The target is the RlpA-like protein double-psi beta-barrel domain-containing protein from Endocarpon pusillum.

Target sequence: MKSTLIFSLVTLLSTTSLAQKFTGGRATFYSPSVGLGSCGETHADSDLVVAGPSSMMPGACGKTVMITNTGTGNGAGNTISAEVVDTCAGCGESDLDLSIGAFDQLTNGDLAAGVATIDSYGSINERISGSTVKS

Starting nanobody, numbered sequentially along the chain: EVQLVESGGGLVQPGGSLRLSCAASGRTSGTKYVGWFRQAPGKGRELVASIFSSGGGTYYPDSVEGRFTISRDNAKRMVYLQMNSLRAEDTAVYYCAAFVREADGDPTMYWGQGTQVTVSS

In silico complex, binder last:
């Protein structure tokens, strides 16, 4: 079993991912159950999913984003994980449009806030396809 | 800027119905959704219905699903909340809110002044 070292190293290299980090963005919410998302699926409003800005979407479908509430309101300090499933045409580069369920978790149920300040960290999941450090 | 005025609140018996109205004026371009929120004494504002500008889709939490219906009349710039099978726990001040996001602008929630709904025998 001389290949054990090689397989371990190859597996590790195969899972190398590059992550994008965005600071000072804004989380908003939408209803993913209202129609087909740009990744080809419909999701329940309770699913932890997001629509990303157009600049993120090439290759982003199915990837995981970590989202931290960096504001001063309800849910400050909360971090959630969500899957990218749709495009938010109105979002800026650091913004995310969260499912109602994801926003609910991020803000401890404060949907009336409408907007939360966030930092986010996107990864290319375990399947390597390259990601860029924010320039 | 959006201005919103609610009307139609009042006193109703359990099992009864009310229809709330929300009149929008001002610059409404960029509205992503209009929602109805309610606030019972000592509680935060709870979303009870929303209607999205794109596609006209609607959302309701489980607490009102099947009893409340949001609708709009774009020609009159009105949004309505039909409330049926009302219960004592539906007693609250009901607020109309519009969430506006223009390109490159700050997303903003605009609020009406609220209308009282009281469900009591």
């Amino acid at each position: 079993m001389k290949s054990t070292l090689i397989f371990s190293l190859v597996t590790l290299l195969s899972t190398t991912s590059l992550a994008q980090k965005f600071t000072g963005g804004r989380a908003t919410f939408y209803s993913p159950s209202v129609g087909l998302g740009s990744c080809g699926e419909t999701h329940a409003d309770s699913d932890l999913v997001v629509a990303g800005p157009s600049s993120m979407m090439p290759g982003a479908c199915g990837k995981t984003v970590m989202i931290t509430n960096t504001g001063t309101g309800n849910g400050a300090g909360n971090t959630i994980s969500a899957e990218v499933v749709d495009t938010c045409a109105g979002c800026g580069e650091s913004d995310l449009d969260l499912s109602i369920g994801a926003f609910d978790q991020l803000t401890n149920g404060d949907l009336a806030a409408g907007v939360a300040t966030i930092d986010s960290y996107g990864s290319i999941n375990e399947r390597i396809s390259g990601s860029t450090v924010k320039s | 800027e959006v201005q919103l005025v609610e009307s139609g609140g009042g006193l109703v018996q359990p099992g009864g119905s009310l229809r709330l109205s929300c009149a929008a004026s001002g610059r409404t371009s960029g509205t992503k959704y209009v929602g109805w929120f309610r606030q019972a004494p000592g509680k935060g504002r709870e979303l009870v219905a929303s209607i999205f500008s794109s596609g006209g889709g609607t959302y309701y939490p489980d607490s009102v699903e099947g009893r409340f219906t949001i609708s709009r009349d774009n020609a009159k710039r009105m949004v309505y909340l039909q409330m049926n099978s009302l219960r004592a726990e539906d007693t609250a001040v009901y607020y109309c809110a519009a969430f506006v996001r223009e390109a490159d602008g700050d997303p903003t929630m605009y609020w009406g002044q609220g209308t009282q709904v009281t469900v009591s025998s």

All structures and binding outcomes here come from computation rather than experiment.

The first step combines G57A in the nanobody's CDR2 with R101K in CDR3, and is predicted to be strongly deleterious. The variant cannot be placed reliably on the target. In the starting design, G57 grazes target V34, while R101 forms a salt bridge with target D95, hydrogen-bonds to T28 and the G90 backbone, and rests against C91. Lysine keeps the charge but may not reproduce this network, though the replacements are not tested separately. The starting design remains the template, the best design so far.

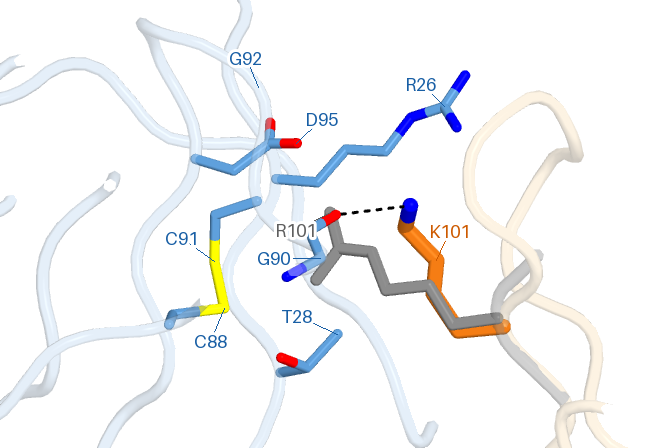
R101K near target T28, G90, C91 and D95, with the old side chain gray, the new one orange and target residues blue. The close-ups each come from a single predicted structure, whose polar contacts are dashed; the text goes by what most predictions agree on, which may be fewer bonds.

R101L+P107Q, both in CDR3, is also predicted to be strongly deleterious. Leucine cannot make arginine's polar bonds, and glutamine displaces a rigid proline that lies against target R26, T28 and V115. Either loss could explain why no dependable complex emerges.

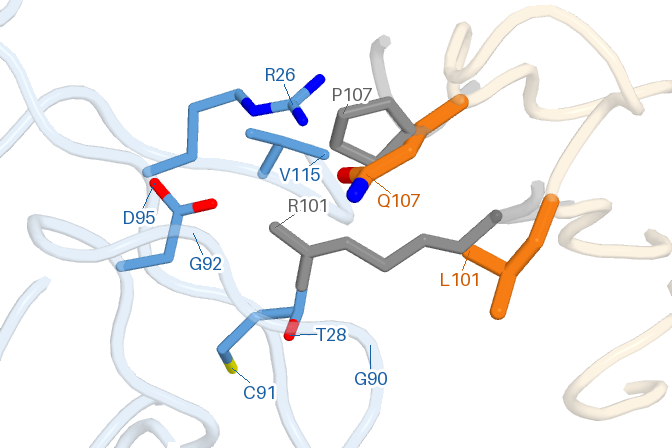
R101L+P107Q near target R26, T28, D95 and V115.

For K32V+G57F, the prediction is strongly deleterious, with the binding geometry unresolved. Binder K32, in CDR1, pairs with target D97 and hydrogen-bonds to the F29 backbone. Valine has no polar group to offer there, while phenylalanine adds considerable bulk at binder position 57.

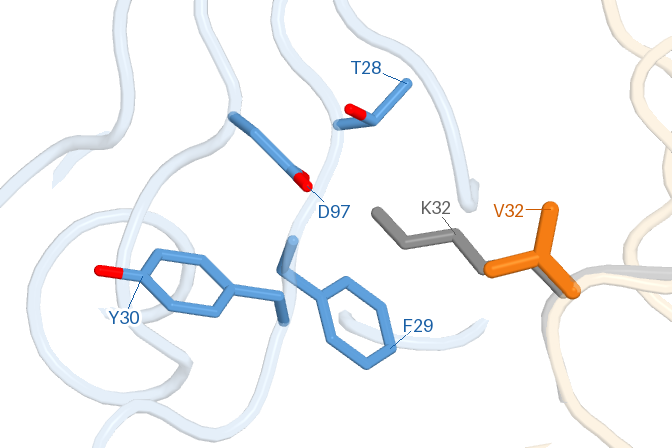
K32V, laid onto the earlier design's pose, near target F29 and D97.

Y33L, in CDR1, is predicted to be strongly deleterious on its own. The template's tyrosine lies against target F29, whereas the leucine variant finds no reliable placement. Hydrophobicity alone is apparently insufficient here, and tyrosine's particular shape may matter.

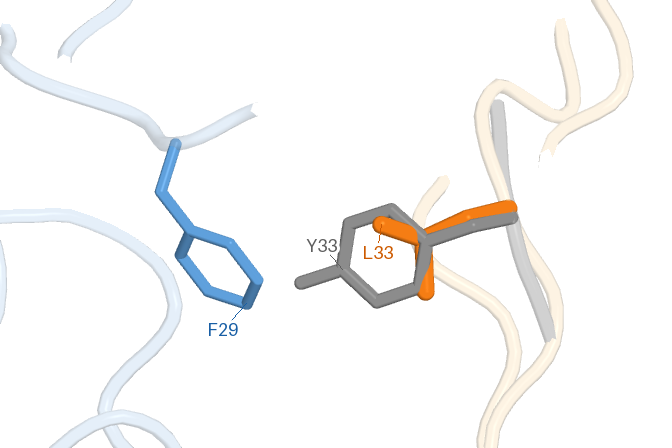
Y33L beside target F29.

The next step, G55R in CDR2, is predicted to be beneficial. Glycine makes no persistent contact, but arginine reaches V34 in a target loop. Its long aliphatic stem probably covers some of that nonpolar surface. This variant becomes the template.

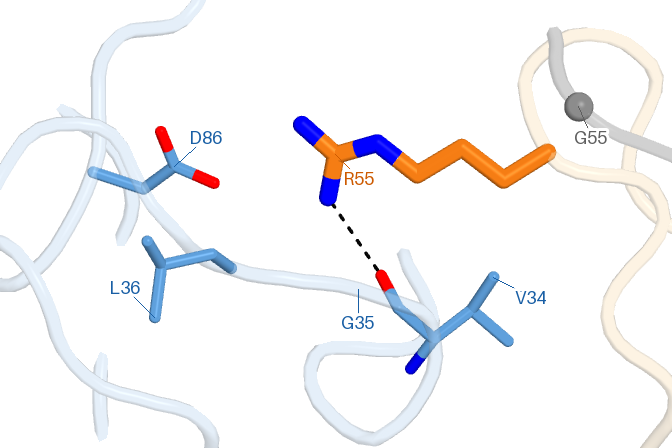
G55R near target V34, L36 and D86.

Y59L+R101K is predicted to be strongly deleterious, leaving the complex poorly defined. Binder Y59, in CDR2, rests on target I100 in a helix, and the smaller leucine may fall short of it. Lysine at binder position 101 again has a partner replacement, so its own effect remains uncertain.

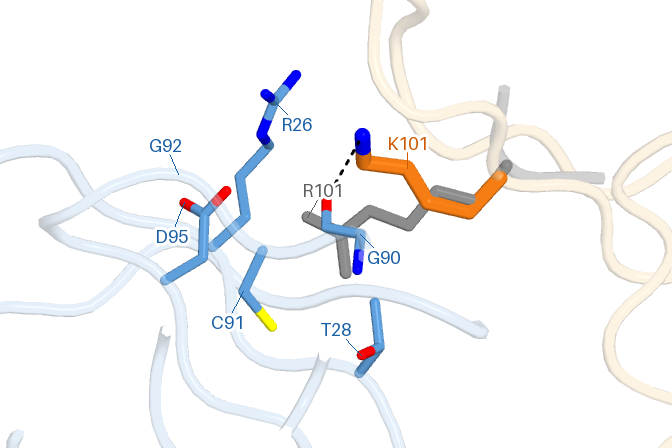
R101K near target T28, G90, C91 and D95.

K32Q is predicted to be deleterious. In this template the lysine bonds to target T28, the F29 backbone and D97, and touches Y30. The shorter, uncharged glutamine keeps none of these steadily, and binder F52 also loses contact with target F29. The lysine seems to help seat its neighbours.

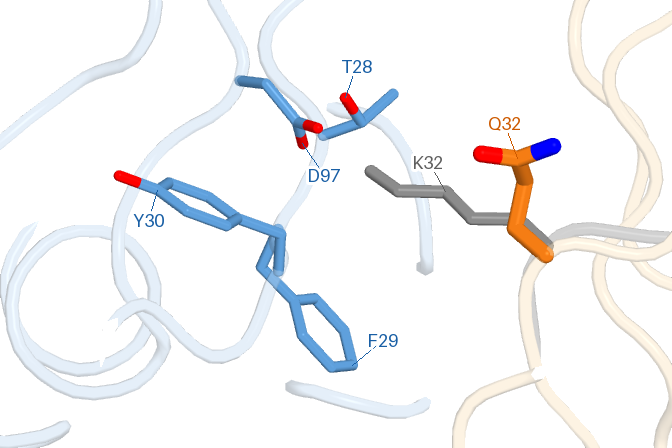
K32Q near target T28, F29, Y30 and D97.

A deleterious effect is predicted for R55G+D106T. The reversion gives up target V34, and threonine in CDR3 only brushes target R26, with which aspartate formed a salt bridge. Farther away, binder R101 loses its bridge to target D95. Undoing the earlier gain could account for part or all of the decline.

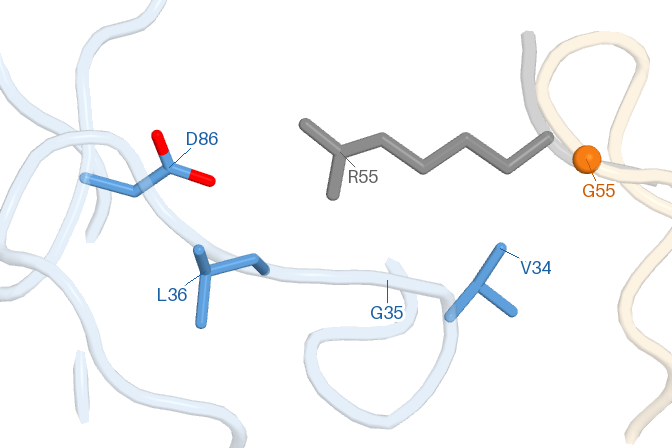
R55G near target V34, L36 and D86.

K32P+D106N is predicted to be strongly deleterious, and its position on the target is uncertain. The pair removes the charges that face target D97 and R26. Proline also restricts the backbone and may distort CDR1.

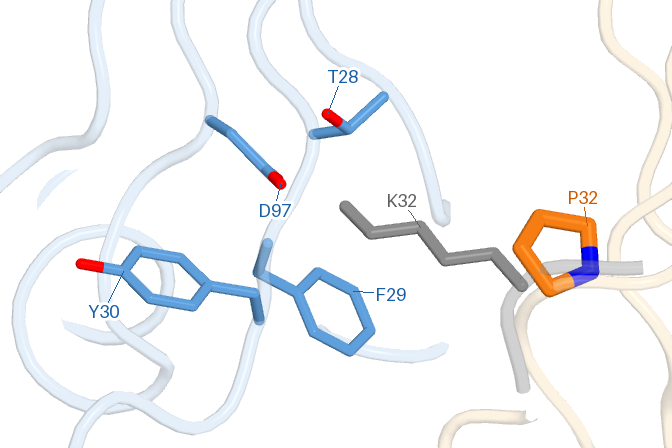
K32P near target T28, F29, Y30 and D97.

With Y59K+R101P, the predicted effect is again strongly deleterious. A charged side chain replaces the ring against hydrophobic target I100, and proline cannot form a salt bridge with target D95. No trustworthy model is available to separate these effects.

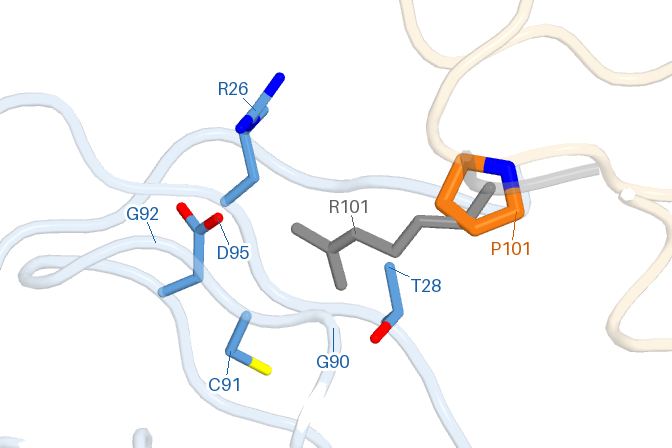
R101P, laid onto the earlier design's pose, near target G90, C91 and D95.

The combination K32Q+F99L is predicted to be beneficial. Glutamine now hydrogen-bonds to target D97 and the F29 backbone. Leucine, in CDR3, retains phenylalanine's contact with target T28 but gives up G114 and V115. Elsewhere, binder L47 reaches target F29, binder M109 reaches target G114, and binder R101 no longer sits close to the like charge of target R26.

Because K32Q alone was unfavorable on the same template, F99L makes the difference in this context, perhaps by letting the surfaces settle differently. Both replacements enter the template.

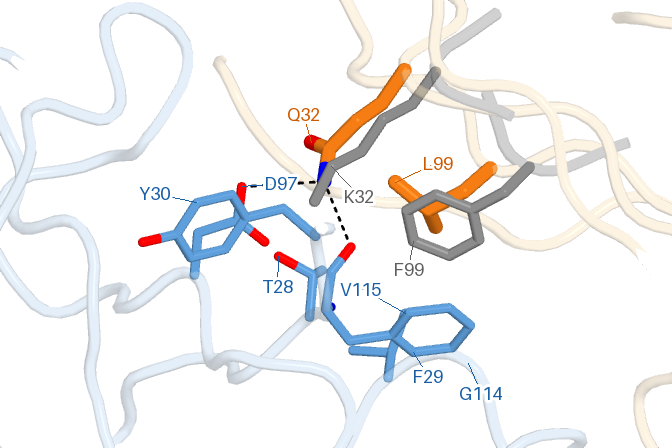
K32Q+F99L near target T28, F29, D97, G114 and V115.

D106E is predicted to be neutral. In the new template, aspartate has no lasting contact, and the longer glutamate restores a salt bridge to target R26. Its benefit may be offset by the cost of desolvating and ordering a flexible side chain. The template keeps D106.

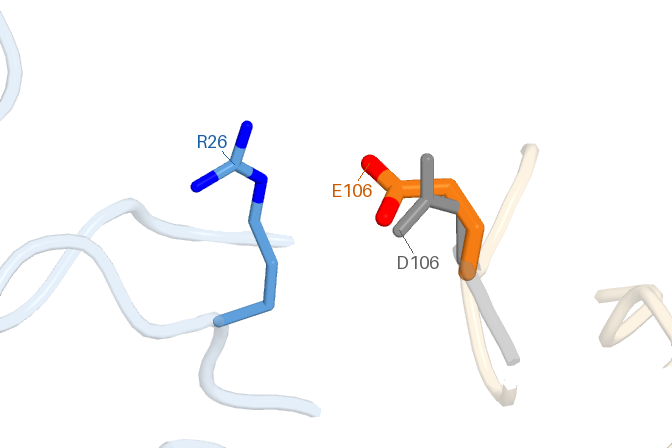
D106E beside target R26.

For R55G+A103E, the prediction is likewise neutral. By now binder R55 touches target V34, hydrogen-bonds to the L36 backbone and pairs with D86. Glycine forfeits all this, and the bridge from binder R101 to target D95 also lapses. Neither alanine nor glutamate at CDR3 position 103 engages the target steadily, so the contacts do not explain the tolerance. The template is unchanged.

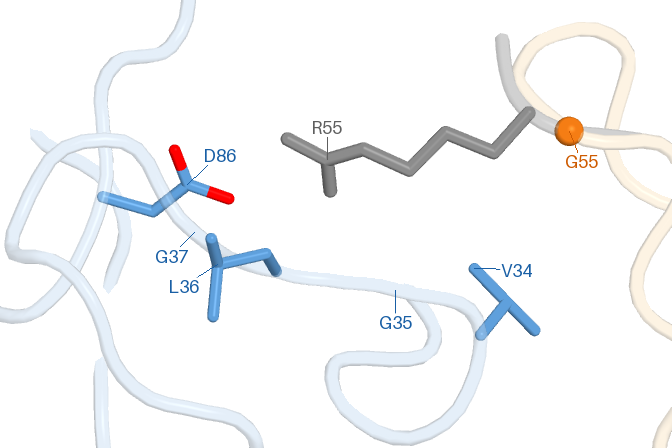
R55G near target V34, L36 and D86.

R101S is predicted to be strongly deleterious, and no credible complex remains. Serine is uncharged and probably too short to span target T28, G90, C91 and D95. This single replacement shows that the prediction depends heavily on the arginine.

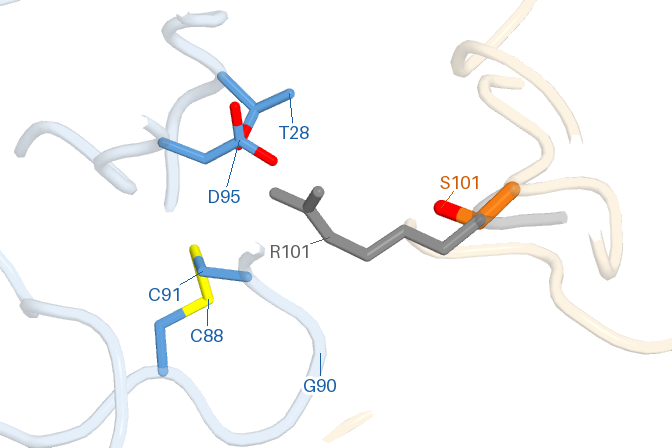
R101S near target T28, G90, C91 and D95.

The pair Y33P+R55K is predicted to be strongly deleterious, with no settled binding mode. Lysine preserves the charge facing target D86, but proline removes the ring against target F29. Given the Y33L result, Y33P is the likelier cause.

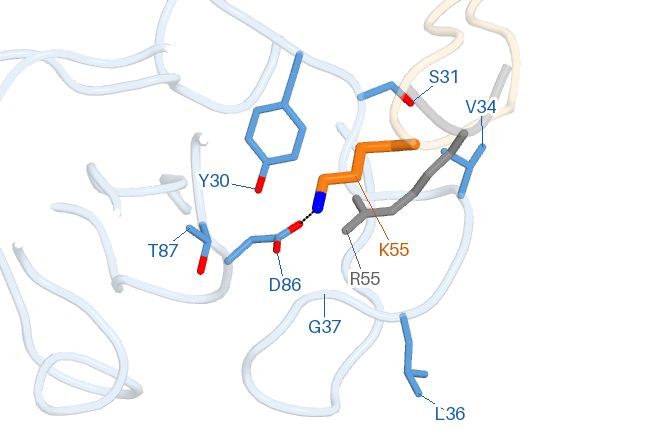
R55K near target V34, L36 and D86.

Taken alone, R101L is predicted to be strongly deleterious. Leucine still touches target G90 but loses T28, C91 and D95. The disturbance spreads, as binder Q32 loses its hydrogen bonds and binder Y59 leaves target D45. A nonpolar side chain apparently cannot replace arginine's combination of reach and polar bonding.

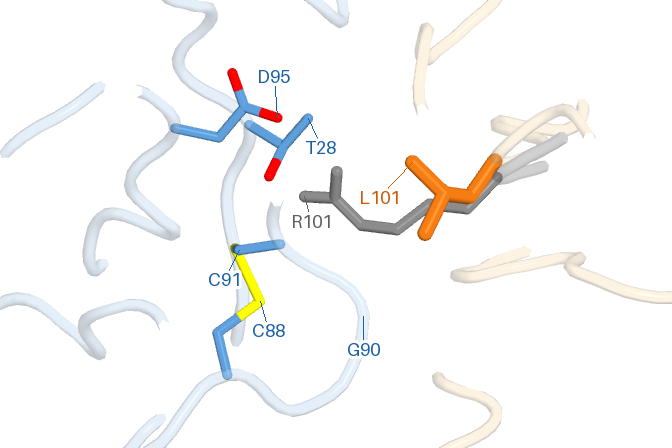
R101L near target T28, G90, C91 and D95.

Y33F+G57F is predicted to be strongly deleterious. F33 still meets target F29, and F57 lies against target V34 and G35. However, binder R55 loses V34, and binder Q32 loses its bond to the F29 backbone. The ring at position 57 may crowd its neighbour, although the missing tyrosine hydroxyl could also matter.

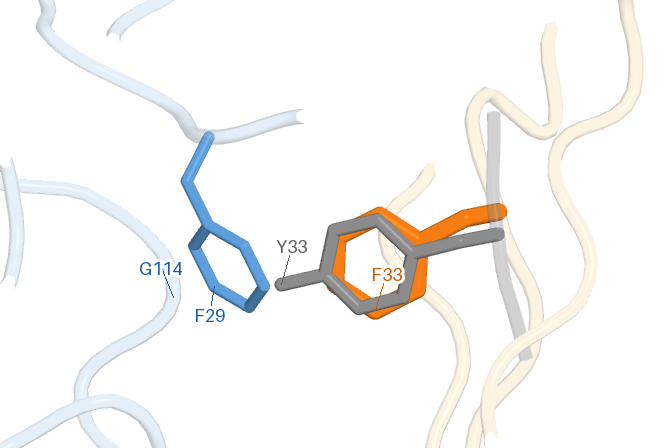
Y33F near target F29 and G114.

S54R+G57A, both in CDR2, is predicted to be beneficial. Serine has no steady contact, whereas arginine lies against target Y30, forms salt bridges with D86 and D97, and hydrogen-bonds to the T87 backbone. Alanine turns a glancing contact with target V34 into a firmer one, and binder R55 gains target G35. The acidic patch plausibly suits another arginine, but neither replacement is isolated. Their success together also suggests that R101K was the main liability in the first step. Both are kept.

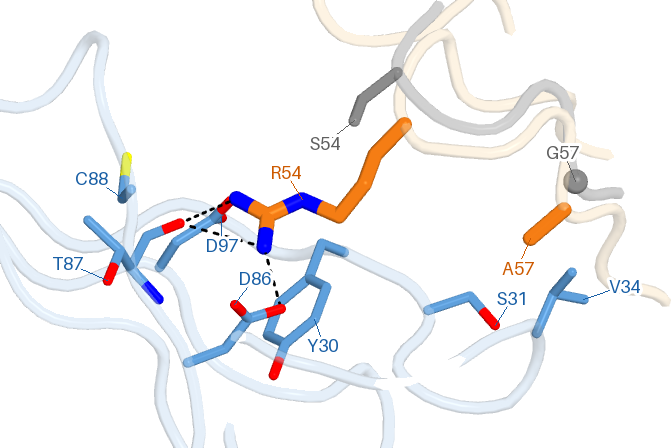
S54R+G57A near target Y30, V34, D86, T87 and D97.

The best design therefore carries K32Q+S54R+G55R+G57A+F99L. Its interface is modelled with confidence, and it is predicted to bind far better than the starting nanobody.

Final sequence: EVQLVESGGGLVQPGGSLRLSCAASGRTSGTQYVGWFRQAPGKGRELVASIFSRRGATYYPDSVEGRFTISRDNAKRMVYLQMNSLRAEDTAVYYCAALVREADGDPTMYWGQGTQVTVSS

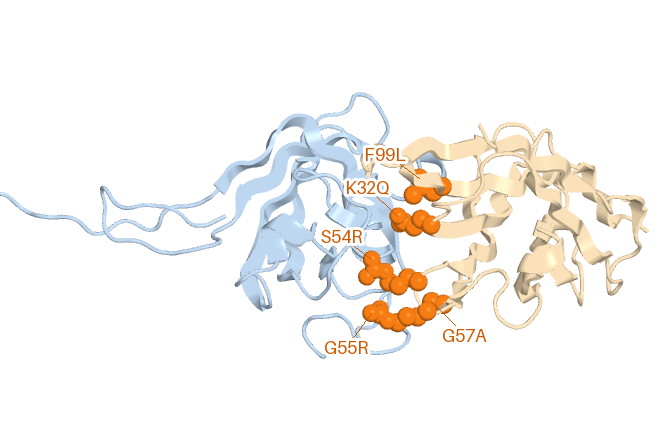
The final complex, with the target pale blue, the binder pale orange and side chains that differ from the start as orange spheres.

For this target, the predictions favor long, positively charged side chains facing its aspartates. Binder R101, paired with target D95, has the clearest support, since every variant that replaces it fares much worse. Binder R54 reaches target D86 and D97, and binder R55 reaches target D86 and the loop around V34, though R55 can be lost without penalty in one combination. Binder position 32 appears to need a hydrogen-bond donor for target D97 and the F29 backbone, with glutamine favored only alongside L99.

The modelled nonpolar contacts bring binder Y33, L47 and F52 against target F29, and binder Y59 against target I100. Binder L99 and P107 cover target T28, while framework F37 and W111 meet the helix bearing target L111 and A112. Of these binder positions, Y33 has the most direct evidence for being left alone, and several are untested.

The predictions favor a small residue at binder position 57 and give no reward for simply restoring the salt bridge to target R26. They argue against replacing R101 or Y33 and, less directly because these replacements only occur in pairs, against a bulky ring at position 57 or proline at the contacting loop positions 32, 33 and 101.